The target was a bacterial pantothenate kinase, with this sequence: MVLPVSHKNEIDSIALGAKQLYDLKESALIVSTGTGTACVHFDGKNGNHLGGIAVGGGMLCGLGNLLFNNGDALEIDEFAEKGDKSKIDFLIGDVVNKIGNLSPEITAANFGKAVNSESATMENVAASLCNMIGEVIGTIAYLNAFLLGVDKVYFIGRTALLKNVRGGINERLQLAGIKGQYAENCEYANALGCIEN

The starting binder was an antibody Fv: VH: EVQLQQSGAELVKPGASVKLSCTASGFTITHYYIHWVKQRPEQGLEWIGRINAFLGNTKYDPKFQGKATITADTSSNAAYLQLSSLTSEDTAVYFCARERFYRLYWGQGTLVTVSS VL: DIVLTQSPASLAVSLGQRATISCRASESLRYLADNLLHWYQQKPGQPPKLLIYRASNLESGIPTRFSGSGSRTDFTLTINPVEADDVATYYCQQSLSVPYAFGGGTKLEIK

The predicted pose of the binder on its target:
Amino acid sequence: MVLPVSHKNEIDSIALGAKQLYDLKESALIVSTGTGTACVHFDGKNGNHLGGIAVGGGMLCGLGNLLFNNGDALEIDEFAEKGDKSKIDFLIGDVVNKIGNLSPEITAANFGKAVNSESATMENVAASLCNMIGEVIGTIAYLNAFLLGVDKVYFIGRTALLKNVRGGINERLQLAGIKGQYAENCEYANALGCIEN
Amino acid sequence: EVQLQQSGAELVKPGASVKLSCTASGFTITHYYIHWVKQRPEQGLEWIGRINAFLGNTKYDPKFQGKATITADTSSNAAYLQLSSLTSEDTAVYFCARERFYRLYWGQGTLVTVSS
Amino acid sequence: DIVLTQSPASLAVSLGQRATISCRASESLRYLADNLLHWYQQKPGQPPKLLIYRASNLESGIPTRFSGSGSRTDFTLTINPVEADDVATYYCQQSLSVPYAFGGGTKLEIK
């Protein structure tokens, strides 16, 4: 290893990168999406780690390799665009009883229909996989937004740029009235996506 | 442009070994299986084996166990096929192929001629 | 090991007519809701070229006169209408399990 990297250095790099990318001046929630996912509170000066999950680009690539013999995240995302997650997931509309004002398009159980493999084409499985990863990221993001009392989440890292992952993130953020910010160059600021070197 | 570029034709003597290369451009081999396939003159296609270029693990058709060794070098973005103890039965075109979603995309092939 | 039996071994077809090539697998090629059976065209001195993937999906850039059908163990490649450029050998290939297998090939000629 050329330079030592600590957990504190990673959190500082996330906060600094996001601060520069988004011109952050006050308290903000940053979510770094790389191999895994980390949540960081920028308090106006410093980044404070709020926790993370081992769900992100690493899971997408690993499961893609196991399921499709393809571990390329961009190709899996493009493949997912051709799929229909409703063939793999149970949606609210599949449960005919009314559940308040929830949209019938909202996911009720990821991979819930996969027990019956008749609709499980590789495209449909890829769509459900990308969406599931996005929904998990979006859920942890809005829970941390509630904890901090903010209504925006600032994303960095390559995983949040995958269209079918971002779709799942945004679907969950919308349920909570939280807005996601995705700057054009946000993958450049992702230190955690760079276990890297 | 995405492609696999294979090394040039080989003329070798019986009993020797040869190492063929397959270099990827436009993609990173660590995300894919790389396969090797043999085709003798005027004959069909025979699957030799494959490598997971990320993990380094291999699988071979039993007919090629001990004959073929598949390796990969991530720094050169290339896969290799080594053939040992060559005989006239090894005279063939050898193809490498990238697997994407269970289907194969082929290099141009390398002719190996084993002459006594 | 999965064996693919391709028929006929050779086929002569007049220009503008239909060519039909059969591939039978010794066991089901179903994986999830797909069939892992693919069709390749090979002209002399060239590598195989993907035509049809997962039984019935047309590869990008391949003319619509090529089509595939079938499921589980029985598969068909259809060329309709046959053109002069279609003179080649055609192979089916399974990717369900290692060792991967190819059919014996079908040589298509213009009558």
């Amino acid at each position: 290893m050329v330079l030592p990297v600590s957990h504190k250095n990673e959190i500082d790099s996330i906060a600094l990168g996001a601060k520069q990318l988004y011109d952050l001046k006050e308290s903000a929630l940053i979510v770094s999406t790389g191999t895994g996912t980390a949540c960081v509170h920028f308090d106006g000066k410093n980044g404070n780690h709020l926790g993370g999950i081992a769900v992100g680009g690493g899971m997408l690539c690993g499961l893609g390799n196991l399921l499709f013999n393809n571990g390329d995240a961009l190709e899996i995302d493009e493949f997912a665009e051709k799929g229909d997650k409703s063939k793999i997931d149970f949606l609210i509309g599949d449960v005919v009883n009314k559940i308040g004002n929830l949209s019938p398009e909202i996911t009720a159980a990821n991979f819930g229909k996969a027990v019956n493999s008749e609709s499980a084409t590789m495209e449909n499985v890829a769509a459900s996989l990308c969406n599931m990863i996005g929904e998990v990221i979006g859920t942890i993001a809005y829970l941390n937004a509630f904890l901090l009392g903010v209504d925006k989440v600032y994303f960095i890292g390559r995983t949040a740029l995958l269209k079918n992952v971002r779709g799942g993130i945004n679907e969950r953020l919308q349920l909570a009235g939280i807005k996601g910010q995705y700057a054009e160059n946000c993958e450049y600021a992702n230190a955690l996506g760079c276990i890297e070197n | 442009e995405v492609q696999l570029q294979q090394s040039g034709a080989e003329l070798v003597k019986p009993g020797a070994s040869v190492k063929l290369s397959c270099t990827a451009s436009g993609f990173t081999i660590t995300h894919y299986y790389i396969h090797w396939v043999k085709q003798r003159p005027e004959q069909g296609l025979e699957w030799i084996g494959r490598i997971n270029a990320f993990l380094g693990n291999t699988k071979y058709d039993p007919k090629f166990q001990g004959k073929a060794t598949i390796t990969a070098d991530t720094s050169s973005n290339a896969a290799y096929l080594q053939l040992s103890s060559l005989t006239s039965e090894d005279t063939a075109v050898y193809f490498c192929a990238r697997e994407r979603f269970y289907r194969l995309y082929w290099g141009q092939g390398t002719l190996v001629t084993v002459s006594s | 090991d999965i064996v693919l039996t391709q028929s006929p071994a050779s086929l002569a077809v007049s220009l503008g007519q239909r060519a039909t090539i059969s591939c039978r697998a010794s066991e089901s090629l179903r994986y999830l809701a797909d069939n892992l059976l693919h069709w390749y065209q090979q002209k002399p001195g060239q590598p195989p070229k993907l035509l049809i993937y997962r039984a019935s999906n047309l590869e990008s850039g391949i003319p619509t006169r090529f089509s595939g059908s079938g499921s589980r163990t029985d598969f068909t490649l259809t060329i309709n209408p046959v053109e002069a450029d279609d003179v080649a050998t055609y192979y089916c290939q399974q990717s369900l399990s290692v060792p991967y297998a190819f059919g014996g090939g079908t040589k298509l000629e213009i009558k």

Let's begin with the site. Numbering is sequential along each chain; antibody residues carry VH or VL, and unlabelled residues belong to the target. The heavy chain faced the stretch from L67 to F79, which mixes hydrophobic side chains with asparagines and acids. The light chain mainly met a neighbouring loop and helix, from S119 to E123. All structures were modelled, and every gain, loss or tie in binding was a computed verdict, with nothing measured. Each mutant was compared with the parent sequence, meaning the best design up to that point.

The first mutant was VH Y33E + VL A33L. The tyrosine had rested against N69, while the alanine sat against S119, A120 and T121, its backbone hydrogen-bonded to A120. Predicted affinity fell sharply, and no reliable binding pose emerged. Leucine may have been too bulky for that close approach, or glutamate unwelcome near an acidic surface; the pair did not separate these possibilities.

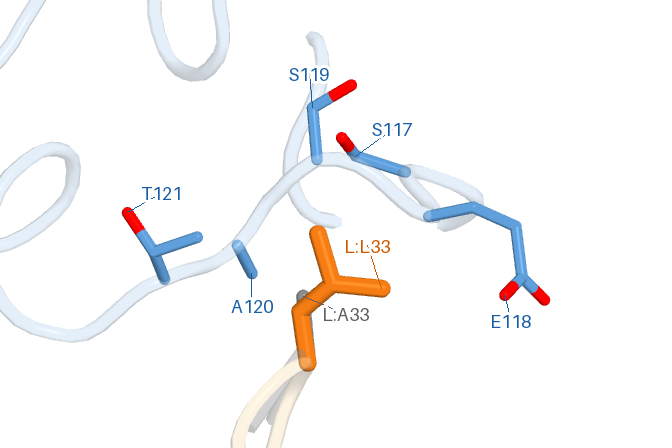
VL A33L beside target residues S117 to T121, with the old side chain gray, the new one orange and the target blue. Throughout, dashed lines are the polar contacts of just the one model drawn; the discussion ignores those that don't recur across predictions.

Next came VH F101R, in CDR-H3. This phenylalanine lay among F68, N70, E75 and F79 and made a backbone hydrogen bond with F68. The result was a large fall in predicted affinity. The model could not place the antibody with confidence. Although acids were nearby, a flexible, charged side chain was probably a poor substitute for a ring between target phenylalanines.

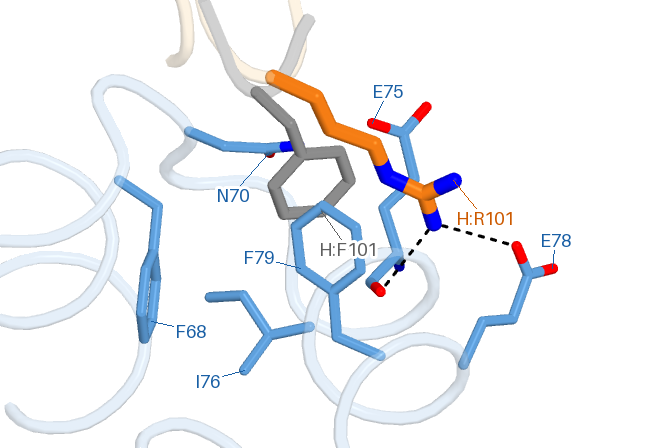
VH F101R with target residues F68, N70, E75, I76, E78 and F79.

VH F101L + VL A33V revisited the same ring and the alanine beside A120. Again predicted affinity fell steeply, leaving no trustworthy pose. Leucine kept the hydrophobic character but lost the flat aromatic face, and valine added branching close to the target loop. Either could have been responsible.

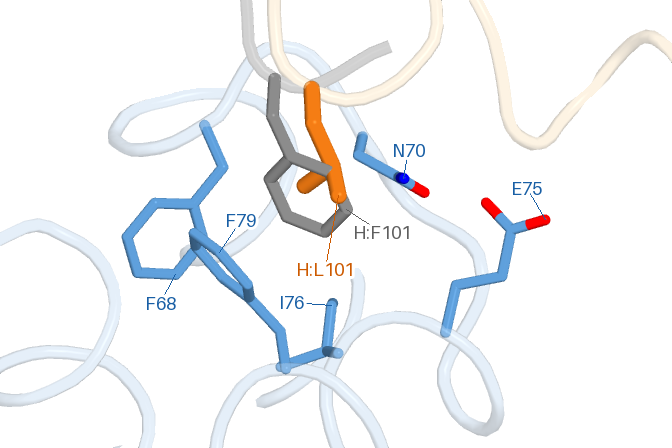
VH F101L with target residues F68, N70, E75, I76 and F79.

Then we had VH Y33V alone, replacing the tyrosine against N69. Predicted affinity held roughly steady, and the parent sequence stayed. Valine still touched N69; elsewhere, VH Y32 met D72, and VH N52 and VH F54 engaged N65. Apparently this position could do without an aromatic ring.

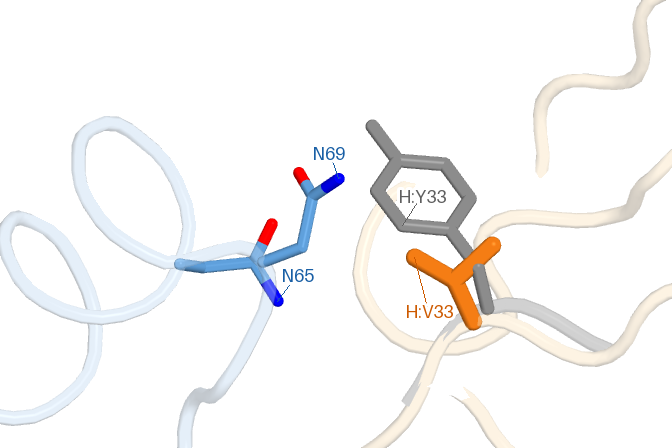
VH Y33V with target residues N65 and N69.

VL R54K changed an arginine that leaned on M122 and formed a salt bridge with E123. Down went predicted affinity, by a wide margin, and the pose became uncertain. Lysine preserved the charge, so I would infer that arginine's reach or its broad, hydrogen-bonding guanidinium group mattered.

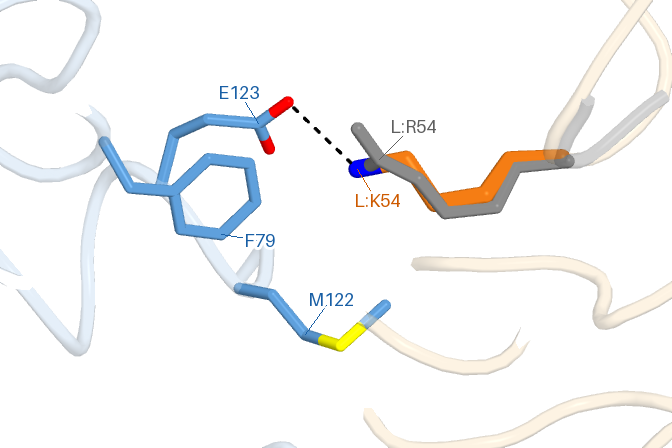
VL R54K with target residues F79, M122 and E123.

In VH N52T + VL L32P, the asparagine had only grazed N65, and the leucine had contacted A120. Predicted affinity fell, with no dependable pose to inspect. Proline restricts the backbone and might have distorted CDR-L1 next to its hydrogen bond with A120, though the threonine could also have contributed.

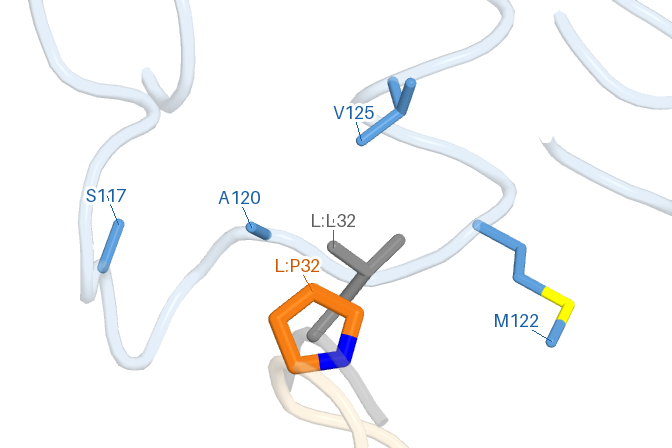
VL L32P with target residues S117, A120, M122 and V125.

VH R50Q replaced a CDR-H2 arginine that just brushed N69. Predicted affinity rose, and this mutant became the parent sequence. The glutamine made no persistent contact with the target, so its contacts did not explain the gain. Perhaps removing a large, charged group eased the fit around N69.

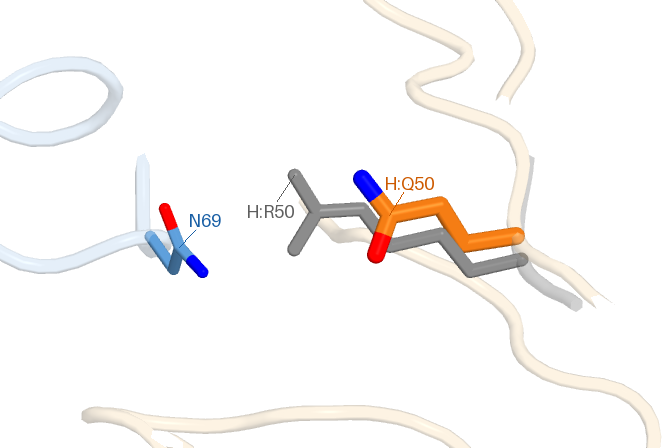
VH R50Q with target residue N69.

On that new background came VH F101Q, where the ring still contacted F68, N70, E75 and F79. Predicted affinity fell a long way. No convincing pose remained, plausibly because a flexible amide could not cover the hydrophobic surface as the ring had.

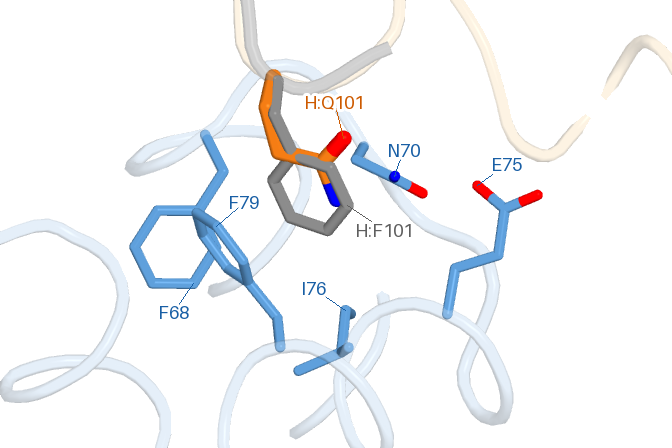
VH F101Q with target residues F68, N70, E75, I76 and F79.

VH F101V put a small, branched hydrocarbon among those same neighbours. This too brought a steep fall in predicted affinity, and the model settled on no pose. Hydrophobicity alone seemed insufficient: the position probably needed the ring's size and shape.

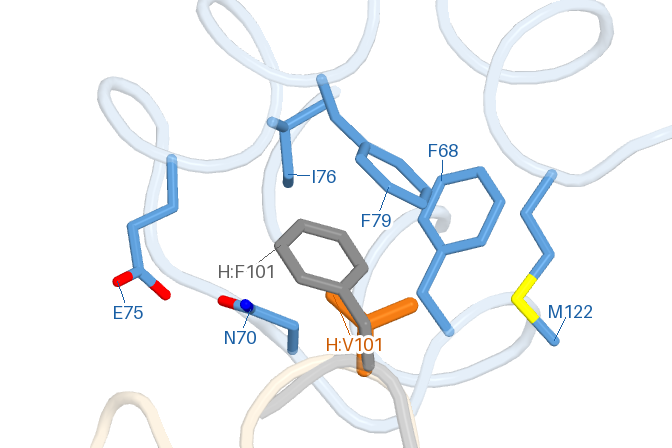
VH F101V with target residues F68, N70, E75, I76, F79 and M122.

One residue along was VH Y102W. The tyrosine had nestled against L67, F68, N69 and M122, with a hydrogen bond to the backbone of L67. Predicted affinity fell, and the complex could not be modelled reliably. Tryptophan's larger, fused rings may have been too much for the space where the two stretches of the target met.

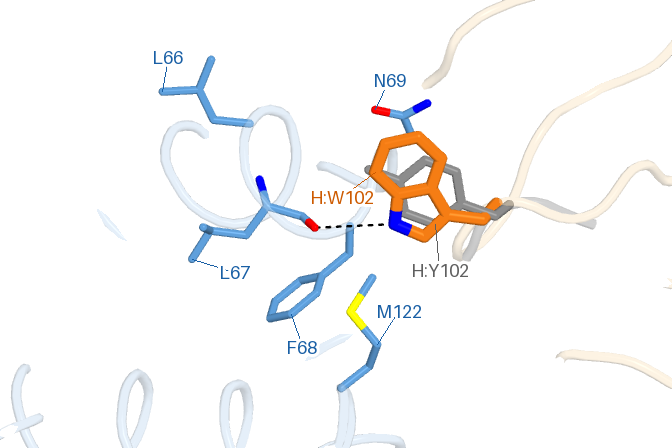
VH Y102W with target residues L66 to N69 and M122.

VH F101N + VL Y100S paired the ring between F68 and F79 with a CDR-L3 tyrosine that, in this parent sequence, hydrogen-bonded to N69. The mutant's predicted affinity fell, but this time we had a pose to read. The asparagine made a backbone hydrogen bond with F68, hydrogen-bonded to N70 and touched N70 and F79, while the serine had no lasting target contact. The new polar bonds apparently did not make up for reduced packing and the lost bond to N69, though I cannot apportion the cost.

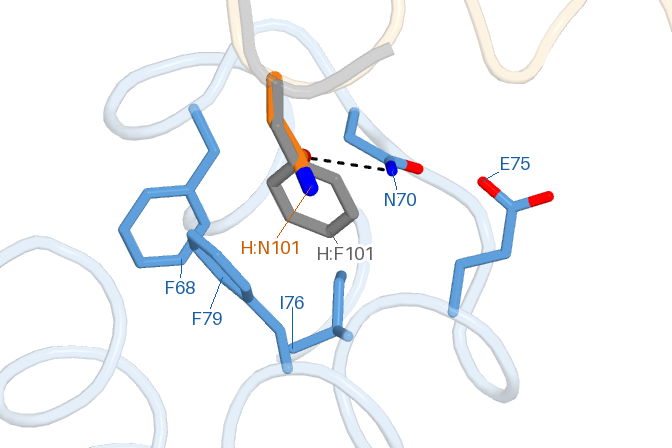
VH F101N with target residues F68, N70, E75, I76 and F79.

Now consider VH Y102F + VH R103E. The tyrosine was the one bonded to the L67 backbone, and the arginine had no stable target contact. Here predicted affinity rose, and both replacements entered the parent sequence. Phenylalanine kept the contacts with L67, F68, N69 and M122 without the hydrogen bond, and glutamate likewise stayed clear of the target. A plain ring may have suited this largely hydrophobic spot, or the charge reversal may have helped shape CDR-H3. Neither was tested alone.

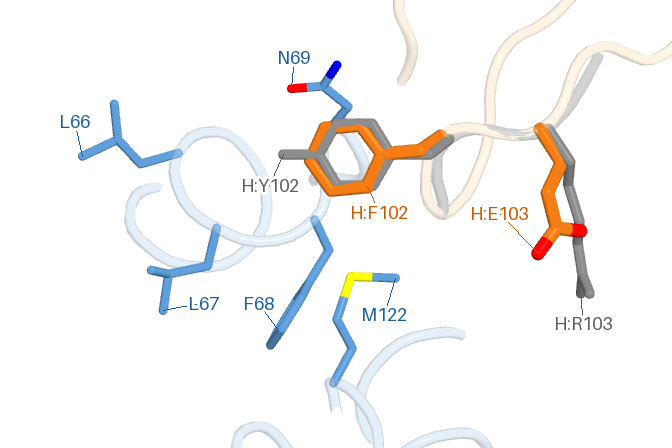
VH Y102F + VH R103E with target residues L66 to N69 and M122.

VH Y32H altered a CDR-H1 tyrosine that by then lay against N70 and E75 and hydrogen-bonded to D72 and E75. A rise in predicted affinity followed, and the replacement was carried forward. Histidine touched only D72, and VH H31 lost one hydrogen bond to the G71 backbone. However, VH R100 gained a salt bridge with E78 and a backbone hydrogen bond to N70, and VH F101 reached I76. My reading is that the smaller ring let CDR-H3 settle more closely onto the target.

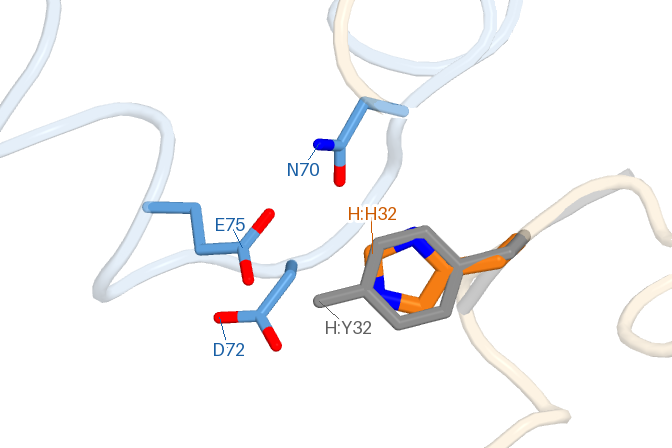
VH Y32H with target residues N70, D72 and E75.

VL Y31H replaced a tyrosine that hydrogen-bonded to the L67 backbone and rested on M122. Predicted affinity was essentially unchanged, so the parent sequence was retained. Histidine reproduced both interactions, and VH L55 picked up a contact with N65. Either polar ring seemed able to do the job.

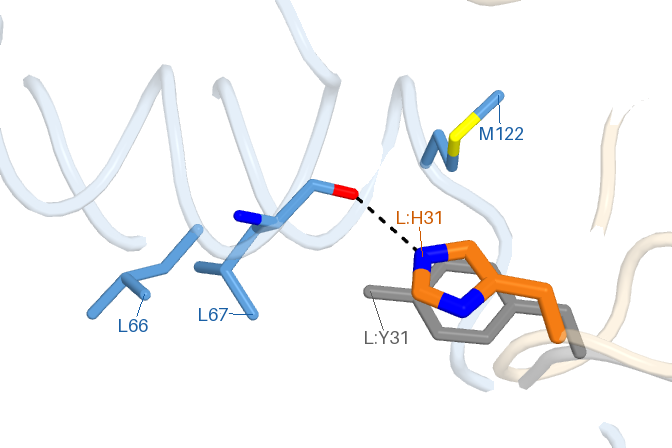
VL Y31H with target residues L66, L67 and M122.

That left VH Y32H + VH R50Q + VH Y102F + VH R103E as the best design overall. Its predicted affinity was far above that of the starting antibody, although the modelled interface was only moderately certain.

Here is its sequence: VH: EVQLQQSGAELVKPGASVKLSCTASGFTITHHYIHWVKQRPEQGLEWIGQINAFLGNTKYDPKFQGKATITADTSSNAAYLQLSSLTSEDTAVYFCARERFFELYWGQGTLVTVSS VL: DIVLTQSPASLAVSLGQRATISCRASESLRYLADNLLHWYQQKPGQPPKLLIYRASNLESGIPTRFSGSGSRTDFTLTINPVEADDVATYYCQQSLSVPYAFGGGTKLEIK

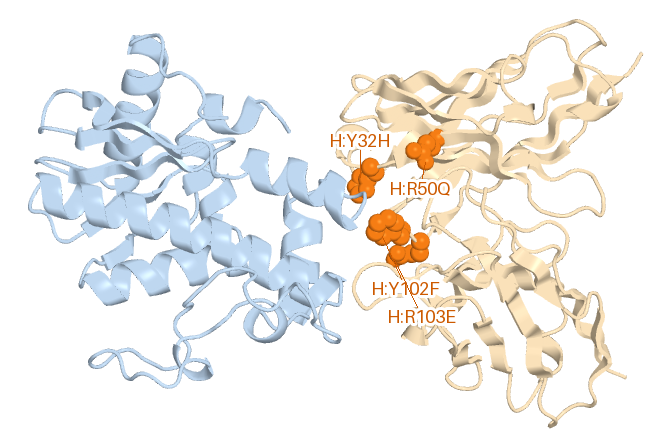
The whole final complex, with the target pale blue, the binder pale orange and side chains that differ from the start shown as orange spheres.

So what did this target want from a binder? The predictions favored an aromatic core in CDR-H3: phenylalanine at VH 101 against F68, I76 and F79, and a ring smaller than tryptophan at VH 102 against L67, F68 and M122. Around that core, arginines met the target's acids. VL R54 paired with E123, where lysine was no substitute. VH R98 paired with E75, VH R100 with E75 and E78, and VL R30 with E118, although those positions were never varied.

Polar contacts completed the modelled interface, with VH E99 and VL Y100 bonded to N69, and the backbones of VH H31 and VL A33 bonded to G71 and A120. The predictions also favored histidine over tyrosine at VH 32 and glutamine over arginine at VH 50, and they tolerated valine at VH 33 and histidine at VL 31.

What they argued against most clearly was giving up the ring at VH 101 or the arginine at VL 54, followed by enlarging VH 102. Bulkier residues at VL 33, proline at VL 32 and serine at VL 100 also looked risky, but each appeared only alongside another replacement.